Designing a minibinder against a xylose isomerase-like TIM barrel protein

The target was a xylose isomerase-like TIM barrel domain-containing protein from Oscillospiraceae, and the sequence used may represent one domain of it.

Target sequence: MDFGHLYARSLGELEGTAACASMLDRIREVLGEVRAGVFHSHFSKIQFTPNGGEKMHLTFAQDDFGPDPAPLMAEVARRGWSPTFICESAGTQAEDALTMKRLYQAACG

The site centered on a target strand running from T84 to C87, flanked by loop residues G80 to P83 and E88. On one side lay the strand residues H40 and H42, and on the other a helical surface including Q93, A94, A97, L98, M100, K101 and Y104.

Starting binder, 63 residues: GYRVFRDGDYVVIYDVDRDRTLYRIPDGEYFEPGRTWAAFRANDPENYVAFYDNSTGELRIYQ

Structure prediction before any mutation:
Amino acid sequence: MDFGHLYARSLGELEGTAACASMLDRIREVLGEVRAGVFHSHFSKIQFTPNGGEKMHLTFAQDDFGPDPAPLMAEVARRGWSPTFICESAGTQAEDALTMKRLYQAACG
Amino acid sequence: GYRVFRDGDYVVIYDVDRDRTLYRIPDGEYFEPGRTWAAFRANDPENYVAFYDNSTGELRIYQ
Repeated sequence: MDFGHLYARSLGELEGTAACASMLDRIREVLGEVRAGVFHSHFSKIQFTPNGGEKMHLTFAQDDFGPDPAPLMAEVARRGWSPTFICESAGTQAEDALTMKRLYQAACG
Repeated sequence: GYRVFRDGDYVVIYDVDRDRTLYRIPDGEYFEPGRTWAAFRANDPENYVAFYDNSTGELRIYQ
């Protein structure tokens, strides 16, 4: 699953708590409960074209485009899932992966 | 230390000292020249973040 690509294909509509919950429910439907709990996915902010194509990967410091990582981290935490996220932010992959980790930890309480 | 290697369609980051796999990432695209990425696993008690730069071979692990 690549959340940035889904965000771009939807022209920026697939982000936020409700969209993240729906996408995680689809992962459970496709993979089953056990495999969904440990799924692999890619995440980055993405600038998209009017046709929903990916133009470029962005960093979390850039706010003109999404998806915002916080709702996804919160929804994963609420489910108690342990997925692996691969962060592909342009030039700040490690910093942005650490941000995602901290958002997850904060959502756990 | 750690080693990075490809196993079929997976990139593997191996913890040599503990004789265990830290990450097994299903994406061969991460070996393209100049590609860098970082990974973390949610709800992992060891809570490592792994950064890899395939242009230099640099691997960094954050706990």

The binder's fourth strand paired with the target strand, with backbone hydrogen bonds from binder A38 and F40 to target C87 and F85. All structures and binding effects described here were computed, and none was measured. Each candidate was made from the current lead, initially the starting binder, and compared with it.

Candidate 1. The mutation was F to Y at position 40, in the binder's fourth strand. Besides its backbone pairing, F40 packed against target F85, M100 and K101. The change was predicted to strengthen binding, and this candidate became the current lead. Y40 kept the pairing and lay against target M100, K101 and Y104. Tyrosine probably suited the spot because it preserved the flat ring while extending toward Y104.

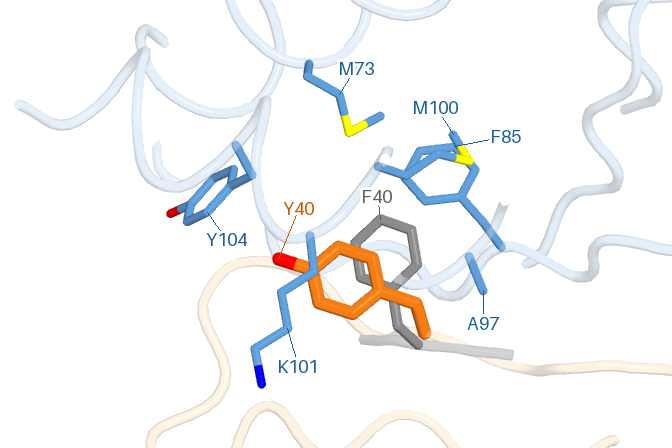
F to Y at position 40 near target F85, M100, K101 and Y104, with the old side chain gray, the new one orange and target residues blue. Dashes in these pictures mark polar contacts in a single prediction; the text goes by what most predictions agree on, which may be fewer bonds.

Candidate 2. This combined R to Y at loop position 35 with V to L at position 49, in the fifth strand. Binder R35 formed a salt bridge with target E88, and V49 touched target A97 and L98. The calculation disfavored the pair, and it was dropped. Y35 merely rested against E88, and L49 kept the same partners, while binder Y62 lost target A94 and L98. Either the missing charge pair or the disturbed helix packing could have been responsible.

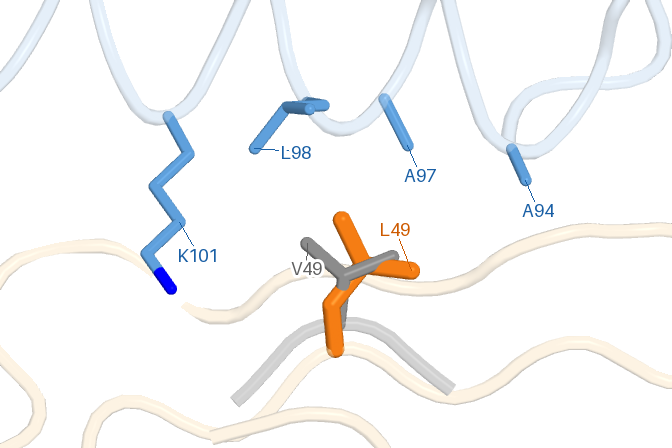
V to L at position 49, with target A94, A97, L98 and K101.

Candidate 3. In the binder's third strand, I was changed to L at position 25, where isoleucine contacted target I86. The mutation was predicted to be neutral and was not kept. L25 also met I86, and binder Y30 gained a hydrogen bond to target H40. The two equally sized hydrophobic side chains appeared interchangeable here.

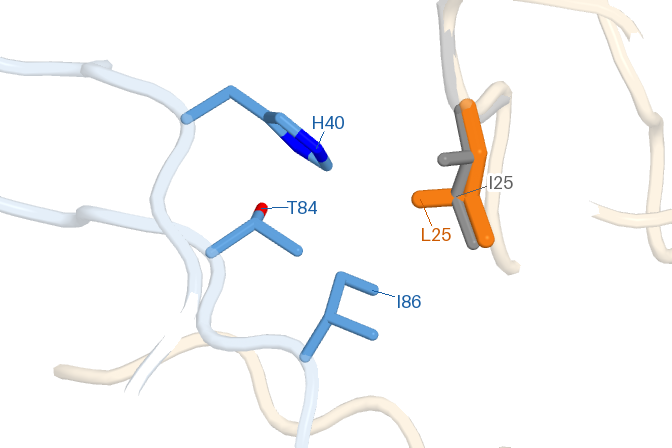
I to L at position 25, with target H40, T84 and I86.

Candidate 4. Two loop mutations came together, F to L at position 31 and A to P at position 42. Binder F31 had no persistent target contact, whereas A42 touched target P83 and Y104 and made a backbone hydrogen bond with P83. The pair was predicted to be beneficial and entered the current lead. L31 remained free of steady contacts. P42, lacking an amide hydrogen, gave up the bond to P83, but its backbone bonded to target S82 and it added packing against F85. Binder N43 lost some contacts. Proline may have filled this hydrophobic patch and stiffened the loop, although neither mutation was tested alone.

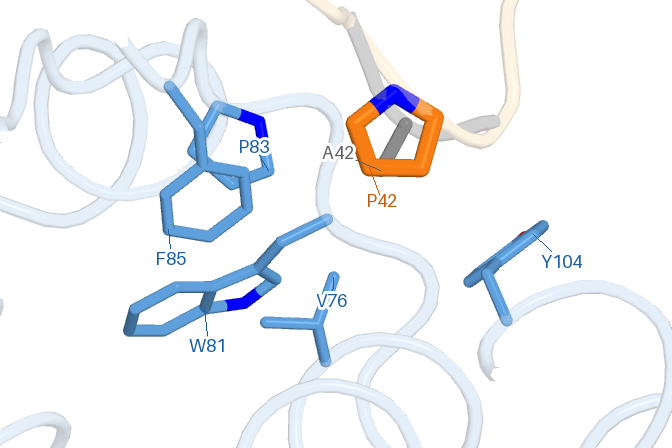
A to P at position 42, with target V76, W81, P83, F85 and Y104.

Candidate 5. The mutations were T to H at position 36, in the fourth strand, and V to I at position 49. Binder T36 packed against target Q93 and bonded to it through the backbone, while V49 touched target A97 and L98. Predicted binding weakened, so the lead stayed unchanged. H36 kept only the hydrogen bond. I49 additionally reached target K101, but binder Y40 lost target Y104 and binder Y62 lost target L98. The larger side chains may have unsettled the fit along the helix, though their effects could not be separated here.

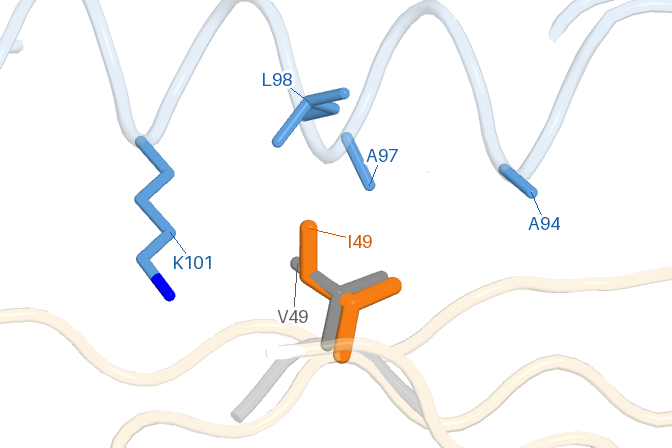
V to I at position 49, with target A94, A97, L98 and K101.

Candidate 6. N was changed to A at loop position 43. Binder N43 hydrogen-bonded to the backbone of target G80, and also packed against target S82 and bonded to it through its own backbone. The calculation strongly disfavored the mutation, which was discarded. A43 retained only the packing on S82. A methyl group cannot form hydrogen bonds, so the asparagine amide had probably anchored this end of the interface.

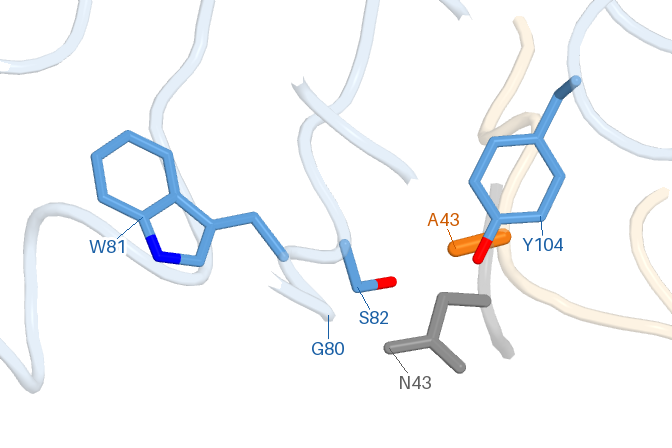
N to A at position 43, with target G80, W81, S82 and Y104.

Candidate 7. This paired Y to I at position 40 with V to L at position 49. Binder Y40 lay against target M100, K101 and Y104, and V49 against target A97 and L98. The combination was predicted to be highly deleterious and was not carried forward. I40 kept the backbone pairing but touched only A97 and K101, while L49 exchanged A97 for A94. Binder P42 and N43 also lost their bonds to target S82 and G80, respectively. Removing the ring plausibly loosened the neighboring loop, although L49 may have contributed.

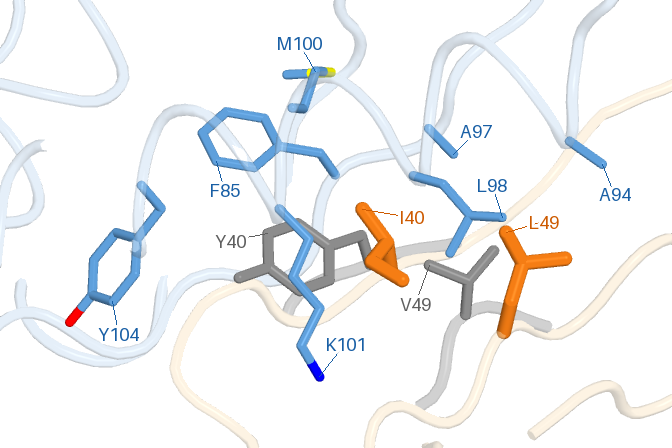
Y to I at position 40 and V to L at position 49, with target F85, A97, L98, M100, K101 and Y104.

Candidate 8. The binder's loops received Y to H at position 30 and Y to Q at position 48. Y30 hydrogen-bonded to target H42 and packed against it and target I86, while Y48 only grazed target K101. Predicted binding was essentially unchanged, and the lead was retained. H30 preserved the packing without the hydrogen bond, and Q48 made no lasting contact. A smaller ring seemed adequate in this setting, though new contacts from binder P42 to target V76 and binder N43 to target Y104 may have compensated.

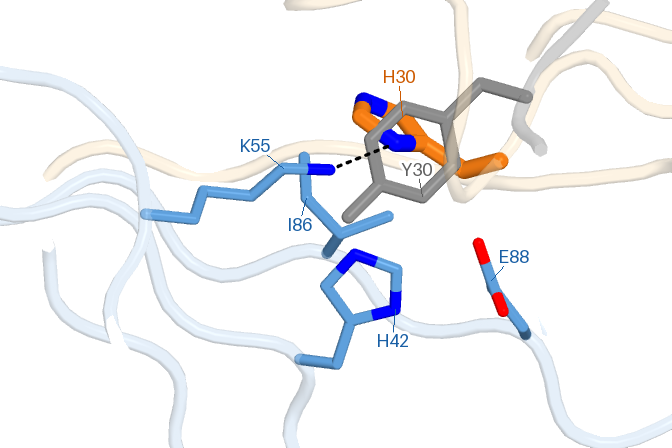
Y to H at position 30, with target H42, K55, I86 and E88 and the old binder overlaid on the new pose.

Candidate 9. The mutation was A to V at position 38, in the fourth strand. Binder A38 paired with the backbone of target C87 and packed against target Q93. A large loss of binding was predicted, and the lead stood. The model could not place this binder reliably, so there were no new contacts to interpret. A branched side chain may have been too bulky where the two backbones approached closely.

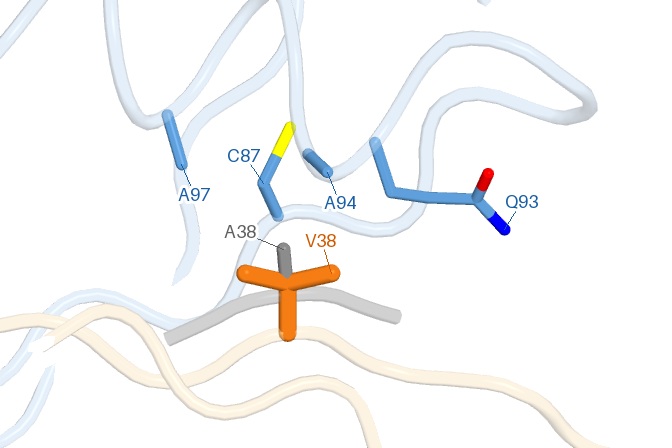
A to V at position 38, with target C87, Q93, A94 and A97.

Candidate 10. Here Y to H at position 30 accompanied A to V at position 38. Binder Y30 contacted target H42 and I86, and A38 contacted target C87 and Q93. The pair was heavily disfavored by the calculation and set aside. Again, no trustworthy arrangement of the complex emerged. Valine alone had done the same, so it was the likely cause.

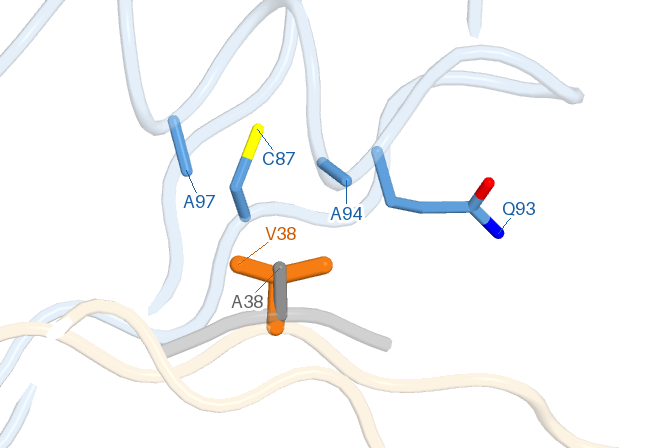
A to V at position 38, shown beside target C87, Q93, A94 and A97.

Candidate 11. A to V at position 38 was combined with Q to N at position 63, the binder's last residue. A38 sat against target C87 and Q93, and the backbone of Q63 bonded to target K101. Binding was predicted to weaken sharply, and neither mutation was kept. The binder's placement was again uncertain. Since V38 sufficed for such a result, little could be learned about N63.

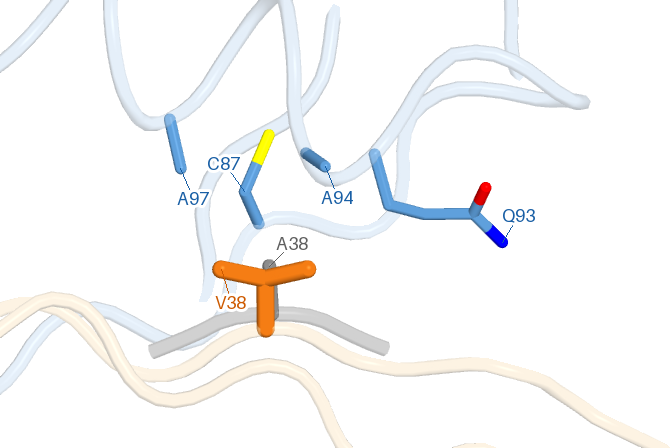
A to V at position 38, near target C87, Q93, A94 and A97.

Candidate 12. The third strand received Y to Q at position 23 and I to L at position 25. Binder Y23 packed against target T84, and I25 against target I86. The calculation favored this candidate, making it the current lead. Q23 hydrogen-bonded to T84, while L25 only brushed target H40, T84 and I86. Binder W37 gained contact with target E88 and binder P42 with target V76, though binder T36 lost its bond to target Q93. Because L25 alone had been neutral in an earlier lead, giving the threonine hydroxyl a polar partner was the likelier explanation, but Q23 was never tested alone.

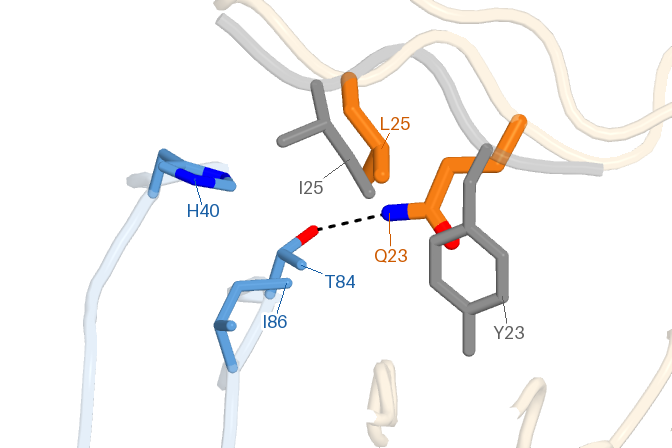
Y to Q at position 23 and I to L at position 25, with target H40, T84 and I86.

Candidate 13. The single mutation was T to H at position 36, where binder T36 packed against target Q93. It was predicted to be strongly deleterious and was rejected. H36 made a backbone hydrogen bond to Q93 but lost the packing, and binder W37 lost target E88. The compact, strand-favoring threonine probably fitted better than an imidazole ring, which may also have explained some of the loss in candidate 5.

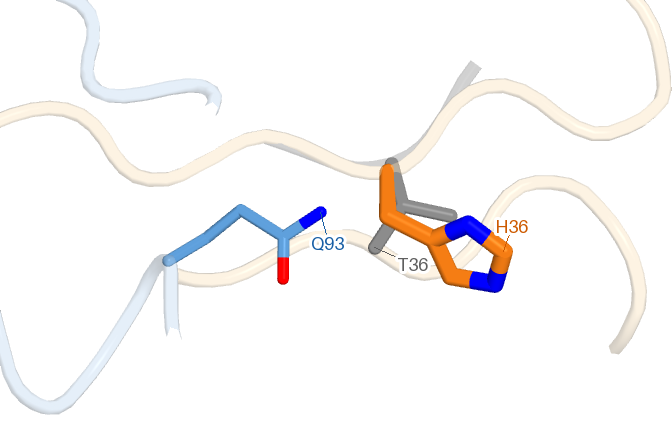
T to H at position 36, with target Q93.

Candidate 14. A to V at position 38 was introduced into the updated lead, whose A38 still met target C87 and Q93. The calculation disfavored it by a wide margin, leaving the lead in place. This time the complex could be interpreted: V38 kept the backbone pairing and touched target Q93 and A94. However, binder W37, F51 and Y62 lost contact with target E88, Q93 and A94, respectively. The extra bulk apparently propped the surrounding surfaces apart.

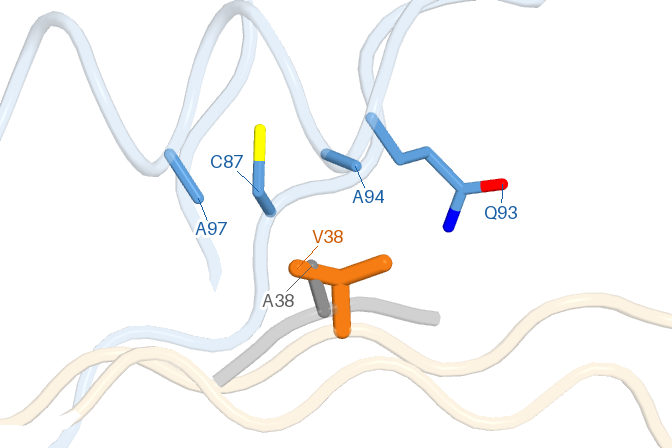
A to V at position 38, among target C87, Q93, A94 and A97.

Candidate 15. Y was changed to I at position 40, with no accompanying mutation. Binder Y40 paired with target F85 and packed against target M100, K101 and Y104. Much weaker binding was predicted, and tyrosine was retained. No dependable model of the complex resulted. Together with candidates 1 and 7, this suggested that the position needed the reach and flat face of an aromatic ring, beyond simple hydrophobicity.

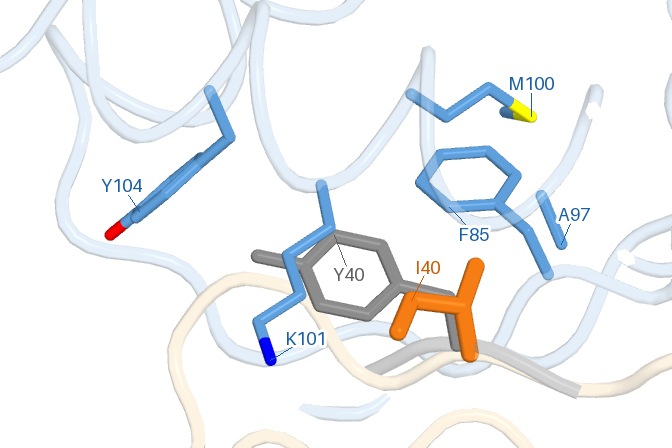
Y to I at position 40, with target F85, A97, M100, K101 and Y104.

Candidate 16. In the fifth strand, F was changed to E at position 51. Binder F51 covered target Q93 and A94. The mutation was predicted to be very deleterious and was not adopted. E51 touched only A94, while binder V49 lost target K101 and binder W37 lost target E88. A carboxylate was probably a poor replacement for the ring, covering less of the helix and placing a charge against a nonpolar alanine.

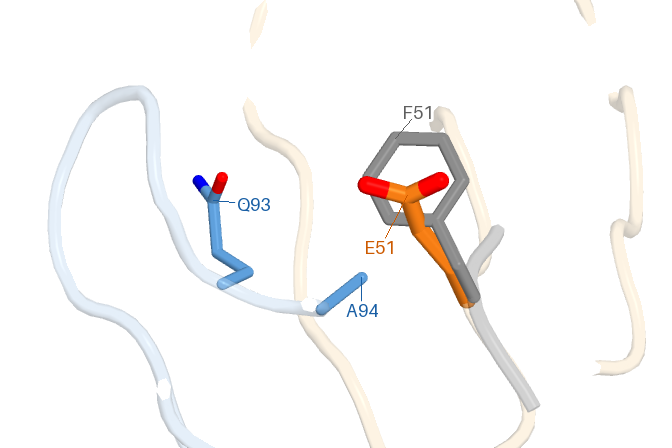
F to E at position 51, with target Q93 and A94.

Candidate 17. This joined Y to H at position 30 with R to V at position 41, in the fourth strand. Binder Y30 now hydrogen-bonded to target H40 and H42 and packed against both and I86, while R41 touched target S82. The pair was predicted to weaken binding greatly and was dropped. H30 kept only its packing on H42. V41 touched target S82 and T84, and binder Q23 lost its bond to T84. Valine may have disturbed that polar contact, or Y30 may have mattered more in this lead than in candidate 8.

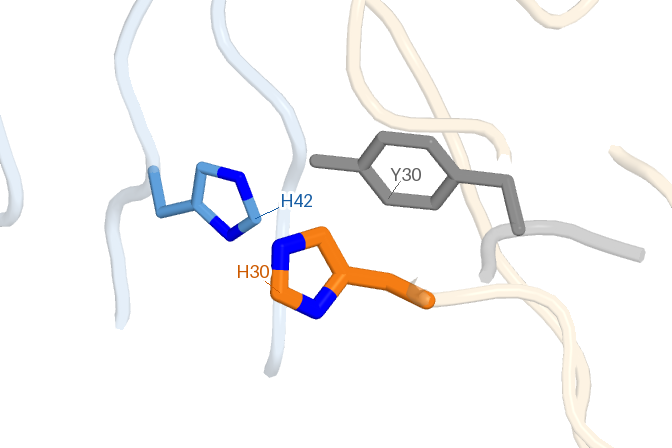
Y to H at position 30, with target H42 and the old binder overlaid on the new pose.

Candidate 18. The mutation was P to V at position 42. Binder P42 packed against target V76, P83, F85 and Y104, with a backbone bond to target S82. The calculation disfavored the change, so proline stayed. V42 kept these contacts and restored the backbone bond to P83 that alanine had made. However, binder N43 lost its bond to target G80 while gaining contact with target Y104, and binder Y40 lost Y104. Proline's value may therefore have lain in holding its neighbors in position.

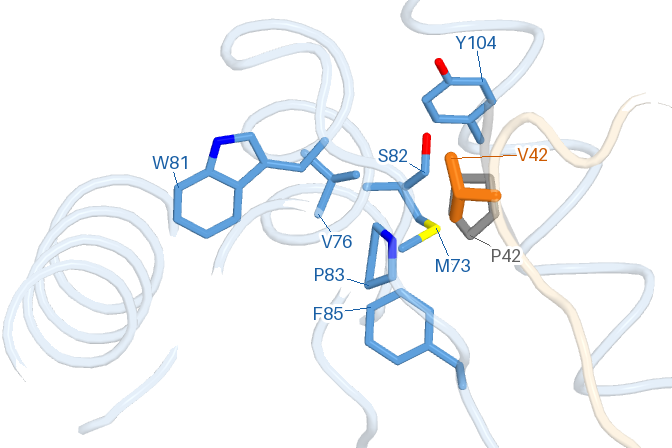
P to V at position 42, with target V76, S82, P83, F85 and Y104.

The best design overall was candidate 12, which carried Y to Q at position 23, I to L at position 25, F to L at position 31, F to Y at position 40 and A to P at position 42. It was predicted to bind far more strongly than the starting binder, with a confidently modelled interface.

Final binder: GYRVFRDGDYVVIYDVDRDRTLQRLPDGEYLEPGRTWAAYRPNDPENYVAFYDNSTGELRIYQ

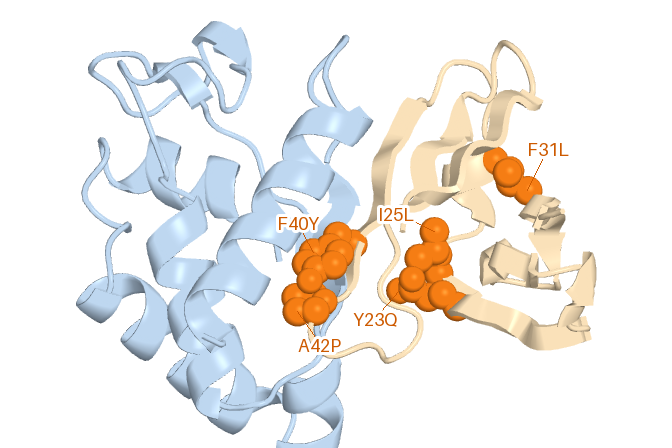
The final complex, with the target pale blue, the binder pale orange and side chains that differ from the start as orange spheres.

The predictions favored a binder that paired its backbone with target F85 and C87 through positions 40 and 38. Position 38 needed a very small side chain, alanine, and position 40 an aromatic one, preferably tyrosine, against target M100, K101 and Y104. In the following loop, proline at 42 suited the patch formed by target V76, P83, F85 and Y104, and asparagine at 43 supplied a hydrogen bond to target G80. Along the helix, the calculations preferred threonine at 36 beside target Q93 and phenylalanine at 51 over target Q93 and A94.

Support was less direct for glutamine at 23 facing target T84, tyrosine at 30 facing target H40 and H42, arginine at 35 facing target E88, arginine at 41 and valine at 49, since these positions changed only in combinations. Position 25 accepted isoleucine or leucine. The predictions argued against added bulk at 36 or 38, losing the ring at 40, replacing proline with valine at 42, removing the amide at 43 and putting a negative charge at 51.